# Replacements in a nanobody directed at a Bacteroidota carrier domain-containing protein

Target, a carrier domain-containing protein from Bacteroidota: MQHRKRIAIYRALRKLGVPRDEITLASKFNKDLHFDEKDWICLLFLVESRLNISIDDAEIHPSDSIRDFVQLIEMGSQQKSFKS

Starting nanobody (VHH), numbered sequentially along the chain: QVQLQESGGGLVQAGGSLRLSCAASGGVDDIVIMGWFRQAPGKEREFVAASLQFIDDPYYADSVRGRFTISRDNAKNTVYLEMNSLKPEDTAVYYCAAKSVNTRGGSGAERFQFWGQGTQVTVSS

Computed backbone of the complex, before any changes:
Amino acid sequence: MQHRKRIAIYRALRKLGVPRDEITLASKFNKDLHFDEKDWICLLFLVESRLNISIDDAEIHPSDSIRDFVQLIEMGSQQKSFKS
Amino acid sequence: QVQLQESGGGLVQAGGSLRLSCAASGGVDDIVIMGWFRQAPGKEREFVAASLQFIDDPYYADSVRGRFTISRDNAKNTVYLEMNSLKPEDTAVYYCAAKSVNTRGGSGAERFQFWGQGTQVTVSS
Repeated sequence: MQHRKRIAIYRALRKLGVPRDEITLASKFNKDLHFDEKDWICLLFLVESRLNISIDDAEIHPSDSIRDFVQLIEMGSQQKSFKS
Repeated sequence: QVQLQESGGGLVQAGGSLRLSCAASGGVDDIVIMGWFRQAPGKEREFVAASLQFIDDPYYADSVRGRFTISRDNAKNTVYLEMNSLKPEDTAVYYCAAKSVNTRGGSGAERFQFWGQGTQVTVSS
């Protein structure tokens, strides 16, 4: 269950073009990965659709690390269907 | 403001094919995601397929993967949904939707700011 959530996040980052060696729990989205608004929109869409969840992007901050994002998804994702 | 216009819906027998089109106009340079949702009578609207502007590979709902193909013509700001091997359960109103760059907010389908009027697809057995 939690392993599948981490796989989904990893695959979304790879689909966005993030190199494998930059996908670490310490990597920060703005500082290390240089995510802009378009990258965030795509990341959230890919993760929501793959896991069939809804993510409130008000809970995500540009200075967050991959660890912070993984913890958000593992601990508290709403079970609202992405489909609706 | 982005405006979306769908076309290509209709009546088709099971096993048949249809191609839907969605043309975008207005602030098209800001569009990040274009895609399709559908809503059958008495059901919630559900995601079908999406084209993400900066990613070559489209994304599909499990129920349509392998049967539907989304493609994008950037010169025309148009996305297409090629629907093959249609089943009666594909019967629905199909909506084109788009997401532009914005400040944070929304979740799921609520992320999509712009919606077409919908086009009916009916698959008879």

All structures and outcomes below were predicted computationally, and none was tested by experiment.

## I55M

I55M, in CDR2, was predicted to be a losing replacement for binding. It exchanged a branched hydrophobic side chain for a more flexible one. Neither the starting design nor the variant could be placed reliably on the target, so contacts offered no explanation. The starting design remained the baseline.

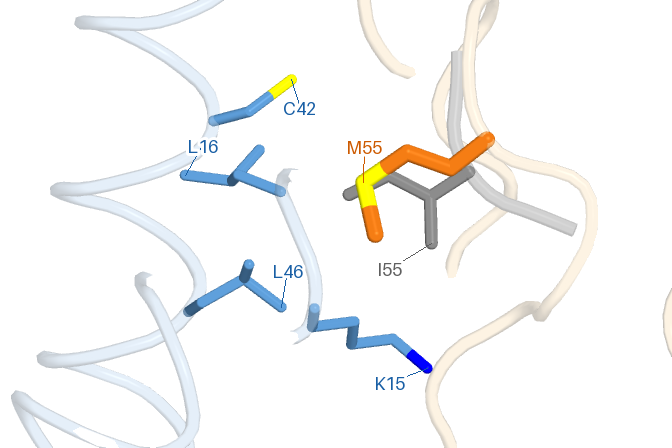
I55M near target K15, L16, C42 and L46, with the old side chain in gray, the new one in orange and target residues in blue. In every panel, a dashed line is a polar contact in that particular model; some don't hold up in repeat predictions, and the text doesn't count them.

## V101T/A109Q

The predicted grip of the V101T/A109Q variant tightened, and it became the baseline. With these CDR3 replacements, the binder took up a well-defined pose. Binder T101 rested against target E37 and K38, while binder Q109 lay against target F82 and K83 and hydrogen-bonded to the K83 backbone. Polar side chains plausibly suited these partly charged surroundings, although neither replacement could be credited alone.

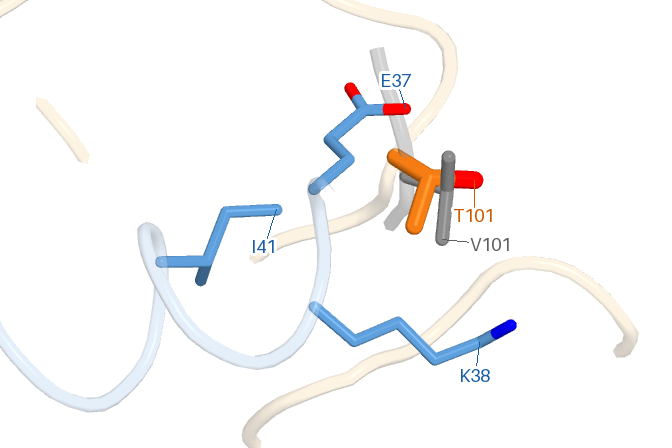
V101T with target E37, K38 and I41.

## R111N

R111N, in CDR3, rendered the binder less potent in the prediction and was discarded. The arginine had lain against target L44, formed salt bridges with target E48 and D57, and hydrogen-bonded to the backbone of target I55. Asparagine held no lasting contact. The pose shifted, and binder S107, G108 and Q109 also lost interactions. This acidic patch appeared to need a long, positively charged side chain.

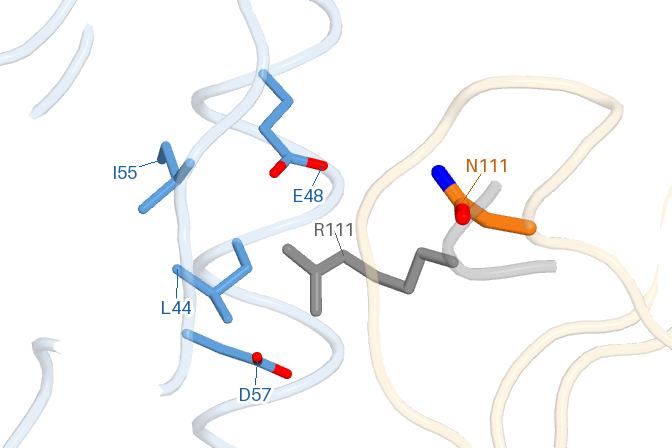
R111N with target L44, E48, I55 and D57.

## G108L

After G108L, the binder showed approximate parity with the baseline in predicted affinity. The backbone of this CDR3 glycine had hydrogen-bonded to target E48, whereas leucine met target F45 in a shifted pose. Binder I33 moved from target I41 to C42, and other contacts were exchanged as well. Gains and losses may have cancelled, and the baseline was retained.

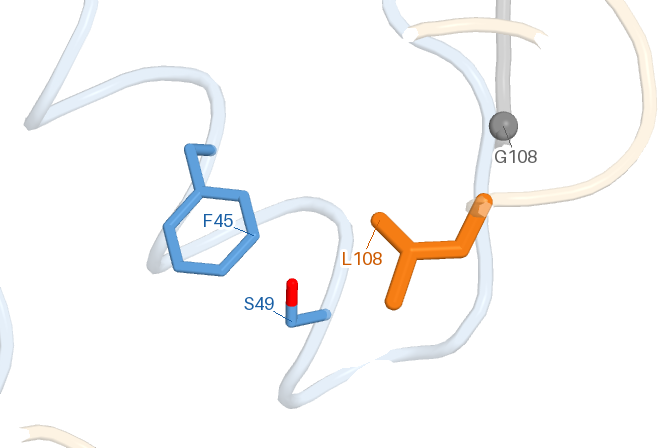
G108L with target F45 and S49, with the old binder superimposed on the new pose.

## V32L/P58N

V32L/P58N was a heavy loser for predicted binding and was rejected. Binder V32, in CDR1, had sat against target K38 and I41, and the backbone of binder P58, in CDR2, had hydrogen-bonded to target K15. The variant had no reliable pose. Extra bulk at 32 or the loss of proline's rigidity at 58 could have been responsible, but the effects were not separated.

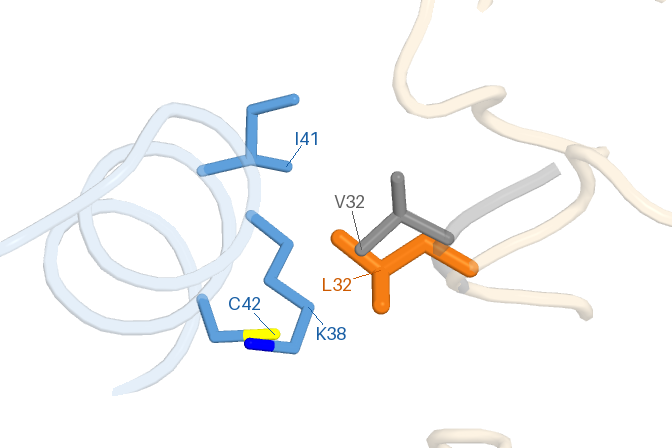
V32L with target K38, I41 and C42.

## F112Y

The modelled grip of the F112Y variant loosened, so the CDR3 phenylalanine stayed. It had packed against target F45, which tyrosine only grazed. Binder G108 lost its backbone hydrogen bond to target E48, and new CDR2 contacts with target K15 and L46 evidently did not compensate. The added hydroxyl may have been a poor fit for this nonpolar contact.

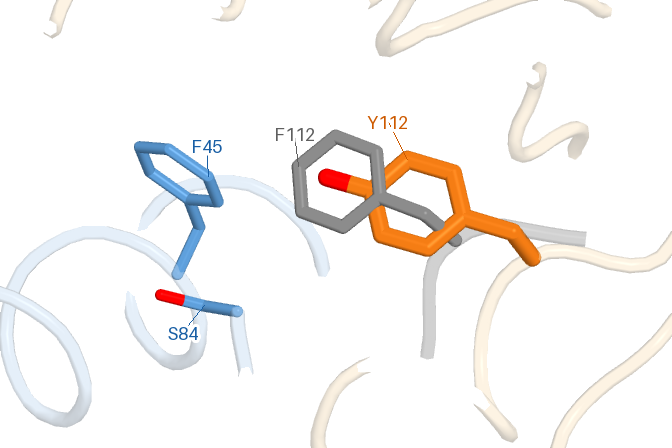
F112Y with target F45 and S84.

## G108A

G108A was predicted to make the binder less potent and was not kept. Alanine touched target E48 but lacked glycine's backbone hydrogen bond to it, and binder Q109 lost its bond to the backbone of target K83. Size alone could not explain this, since leucine had been tolerated. Both replacements gave up the E48 bond, and leucine may have made up for it through its altered pose.

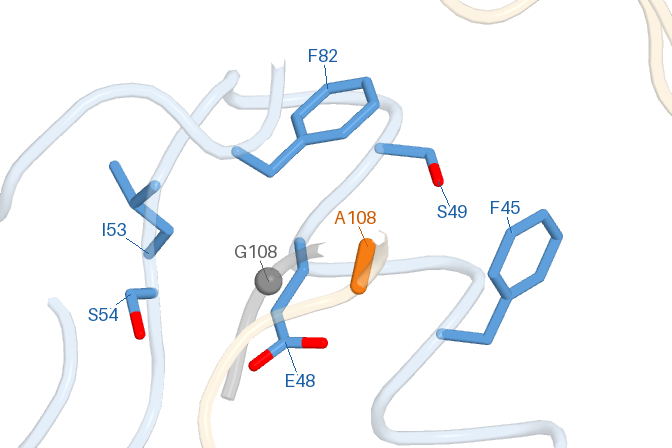
G108A with target F45, E48, S49, I53, S54 and F82.

## F112I

After F112I, the binder showed a loss in predicted affinity, and the baseline stood. Isoleucine did not maintain the contact with target F45. Binder Y59 also came away from target K15 and F45, and binder Q109 lost its bond to the target K83 backbone. Together with F112Y, this suggested that the site preferred a flat, wholly nonpolar ring.

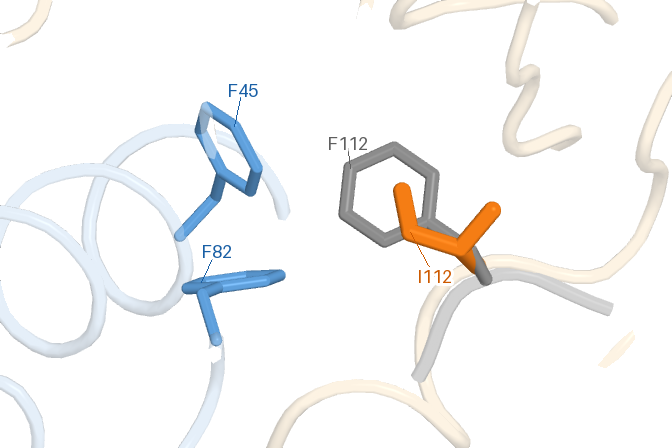
F112I with target F45 and F82.

## F54L

F54L, in CDR2, was a predicted winner for binding and became the baseline, joining V101T/A109Q. Leucine kept the phenylalanine's contacts with target K38, D39 and C42 and also reached target L16. Binder Q53 gained a hydrogen bond to target K38, and binder I55 met target L46, although binder D57 and Y59 lost hold of target K15. The smaller aliphatic side chain may have let the loop settle more closely.

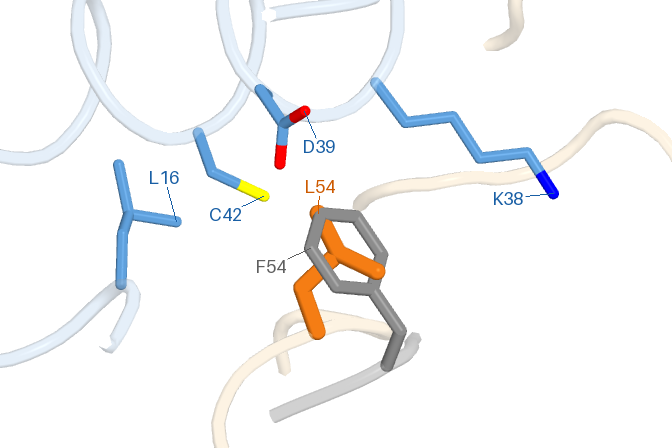
F54L with target L16, K38, D39 and C42.

## G106E/S107Y

The computed grip of the G106E/S107Y variant loosened, and the pair was dropped. In CDR3, G106 had shared a backbone-to-backbone hydrogen bond with target D57, and S107 had touched target S54. Neither new residue stayed in contact, and binder G108 lost its bond to target E48. Repulsion between glutamate and the acidic target loop, or the bulk of tyrosine, could have displaced this segment.

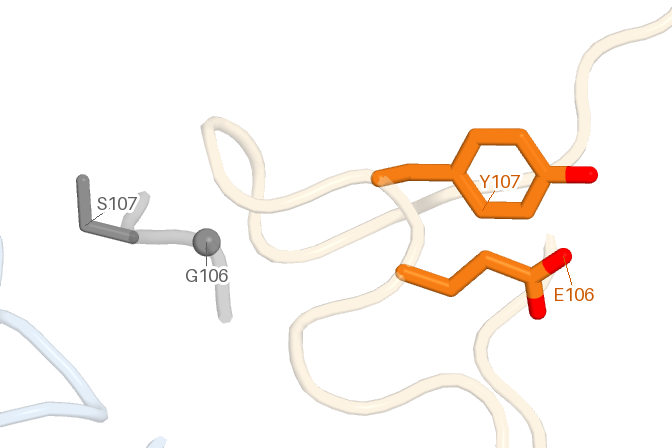
G106E/S107Y, with the old binder superimposed on the new pose and no target residue near enough to be drawn.

## G106M

G106M left the binder less potent in the prediction and was not adopted. Methionine preserved the backbone pairing with target D57 and added further hydrogen bonding to it through the binder backbone. Binder R104 also bonded to the backbones of target D57 and I60. These gains did not account for the outcome, which may instead have reflected the loop's need for glycine's flexibility.

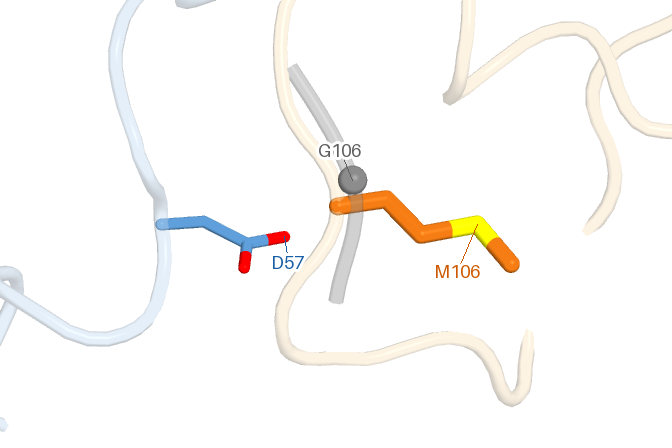
G106M with target D57.

## S107H

After S107H, predicted affinity fell relative to the baseline, which was retained. Histidine touched target S54, as serine had. The backbone of binder G108 gained a hydrogen bond to target S54, but binder G106 lost its pairing with target D57. The larger side chain may have disturbed the alignment of the two loops.

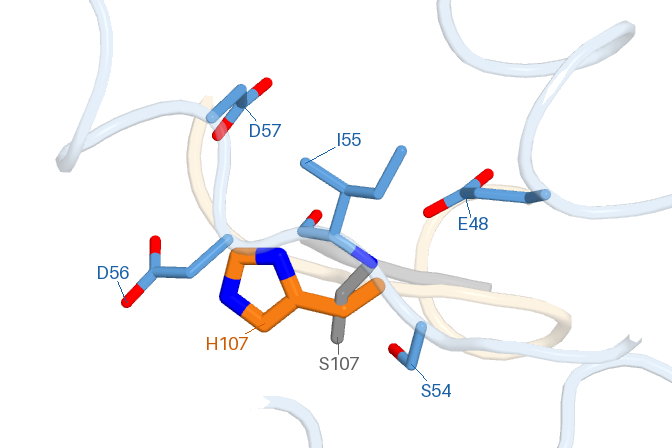
S107H with target E48, S54, I55, D56 and D57.

## S107R

S107R was a loser for predicted binding and was set aside. Arginine kept the contact with target S54 and added packing and a salt bridge with target D56, so the contacts did not explain the decline. Every larger residue tried at 107 had appeared in a poorer variant, suggesting that a small side chain mattered more here than a complementary charge.

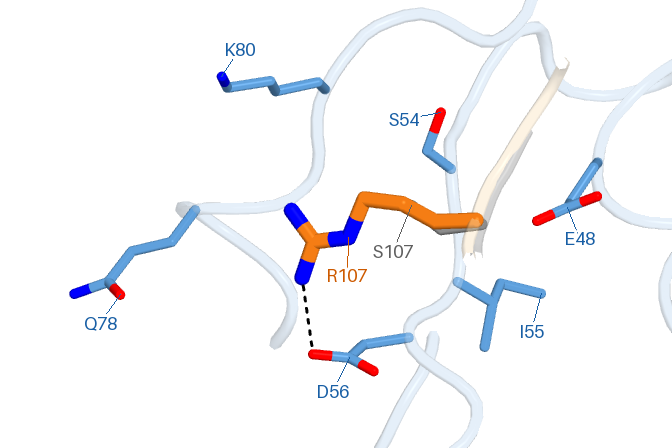
S107R with target E48, S54, I55, D56, Q78 and K80.

## N102D

The predicted grip of the N102D variant neither tightened nor loosened appreciably, and it was not carried forward. The backbone of this CDR3 asparagine had hydrogen-bonded to target E37, whereas aspartate made no persistent contact, possibly because like charges repelled. Binder D57 regained a salt bridge with target K15, which may have offset the loss.

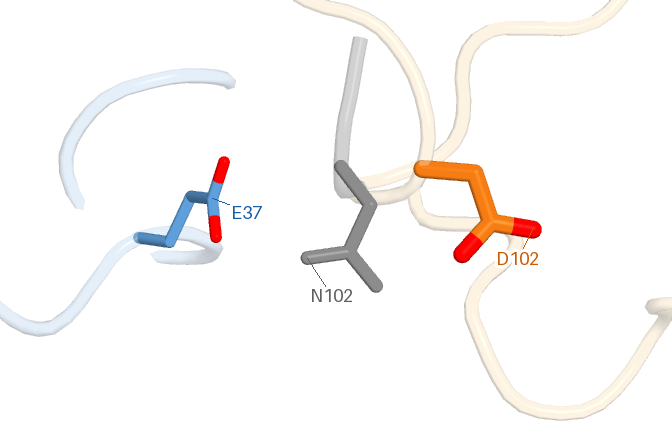
N102D with target E37.

## Q53L

Q53L, in CDR2, rendered the binder far less potent in the prediction and was rejected. Glutamine had both packed against and hydrogen-bonded to target K38, and leucine kept only the packing. Neighbouring binder L54 also lost contact with target L16. The size of the decline suggested that the amide, a good partner for lysine's charged amino group, helped anchor the loop.

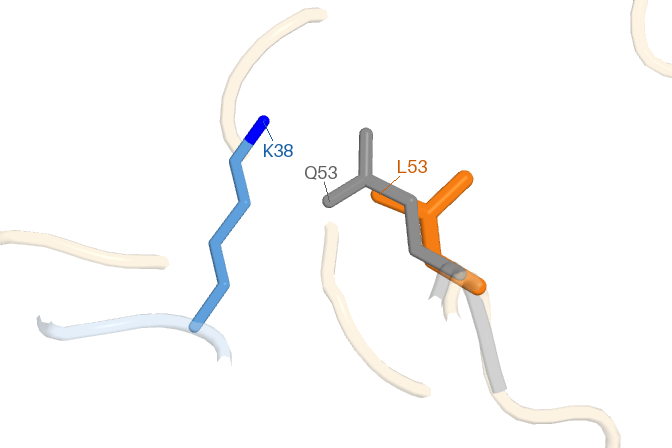
Q53L with target K38.

## K99Q

After K99Q, the binder showed a large gain in predicted affinity, and this variant became the baseline. Both lysine and glutamine at this CDR3 position lay against target I41, so the likely benefit was the removal of a charge beside a hydrophobic surface. Binder F47 gained contact with target K83, binder S107 reached target D56, and binder D57 formed a salt bridge with target K15. Meanwhile, binder R111 lost its salt bridge with target D57, and binder Y59 left target S49.

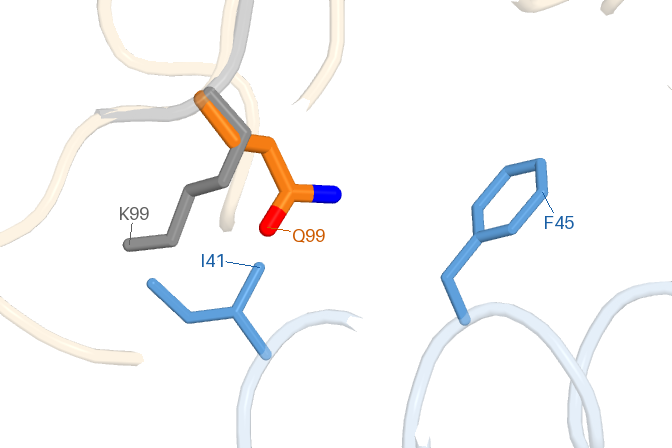
K99Q with target I41 and F45.

## L54A

L54A was a predicted loser for binding, and leucine was retained. Alanine still touched target C42 but no longer reached target K38 or D39. Binder Q53 lost its hydrogen bond to target K38, and framework F47 lost its backbone pairing with target K83, although new packing appeared elsewhere. Alanine was probably too short for a site where leucine had also outperformed the bulkier phenylalanine.

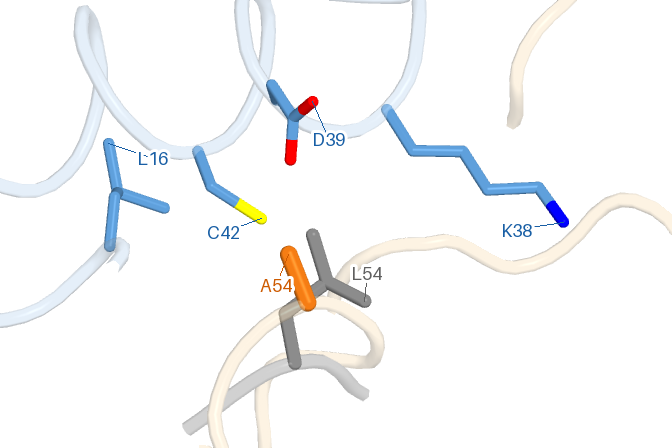
L54A with target L16, K38, D39 and C42.

## Final design

The best design carried F54L/K99Q/V101T/A109Q. It had a confidently modelled interface and was predicted to bind far better than the starting nanobody.

Final sequence: QVQLQESGGGLVQAGGSLRLSCAASGGVDDIVIMGWFRQAPGKEREFVAASLQLIDDPYYADSVRGRFTISRDNAKNTVYLEMNSLKPEDTAVYYCAAQSTNTRGGSGQERFQFWGQGTQVTVSS

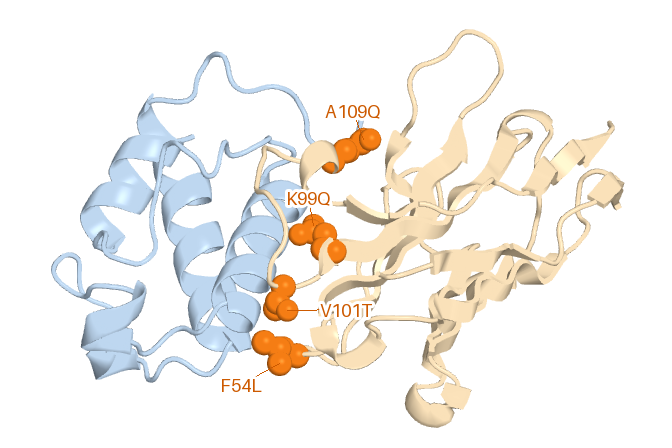
The final complex, with the target in pale blue, the binder in pale orange and side chains that differ from the start as orange spheres.

## What the predictions favor for this target

The predictions favored nonpolar coverage of the target helix bearing I41, C42, F45 and L46. Target F45 was central, surrounded by binder I33, F47, A50, L52, Y59 and F112. At binder position 112, phenylalanine was preferred to tyrosine or isoleucine. Position 54 was best served by a medium-sized aliphatic residue, and position 99, beside target I41, by neutral glutamine rather than lysine.

Around this core, the models favored specific polar partners: binder Q53 for target K38, and the long, basic binder R111 for target E48. Binder T101 lay by target E37 and K38, and binder Q109 bonded to the target backbone, finally at F82, although their benefit was seen only as a pair. Binder G106, S107 and G108 were best left small, with the glycine backbones bonding to target D57 and E48.

The changes to avoid, according to the predictions, were removing the amide at binder 53, replacing the arginine at 111 with a short neutral residue, enlarging 106 or 107, and combining V32L with P58N. An added hydrogen bond or salt bridge did not by itself signal better predicted binding.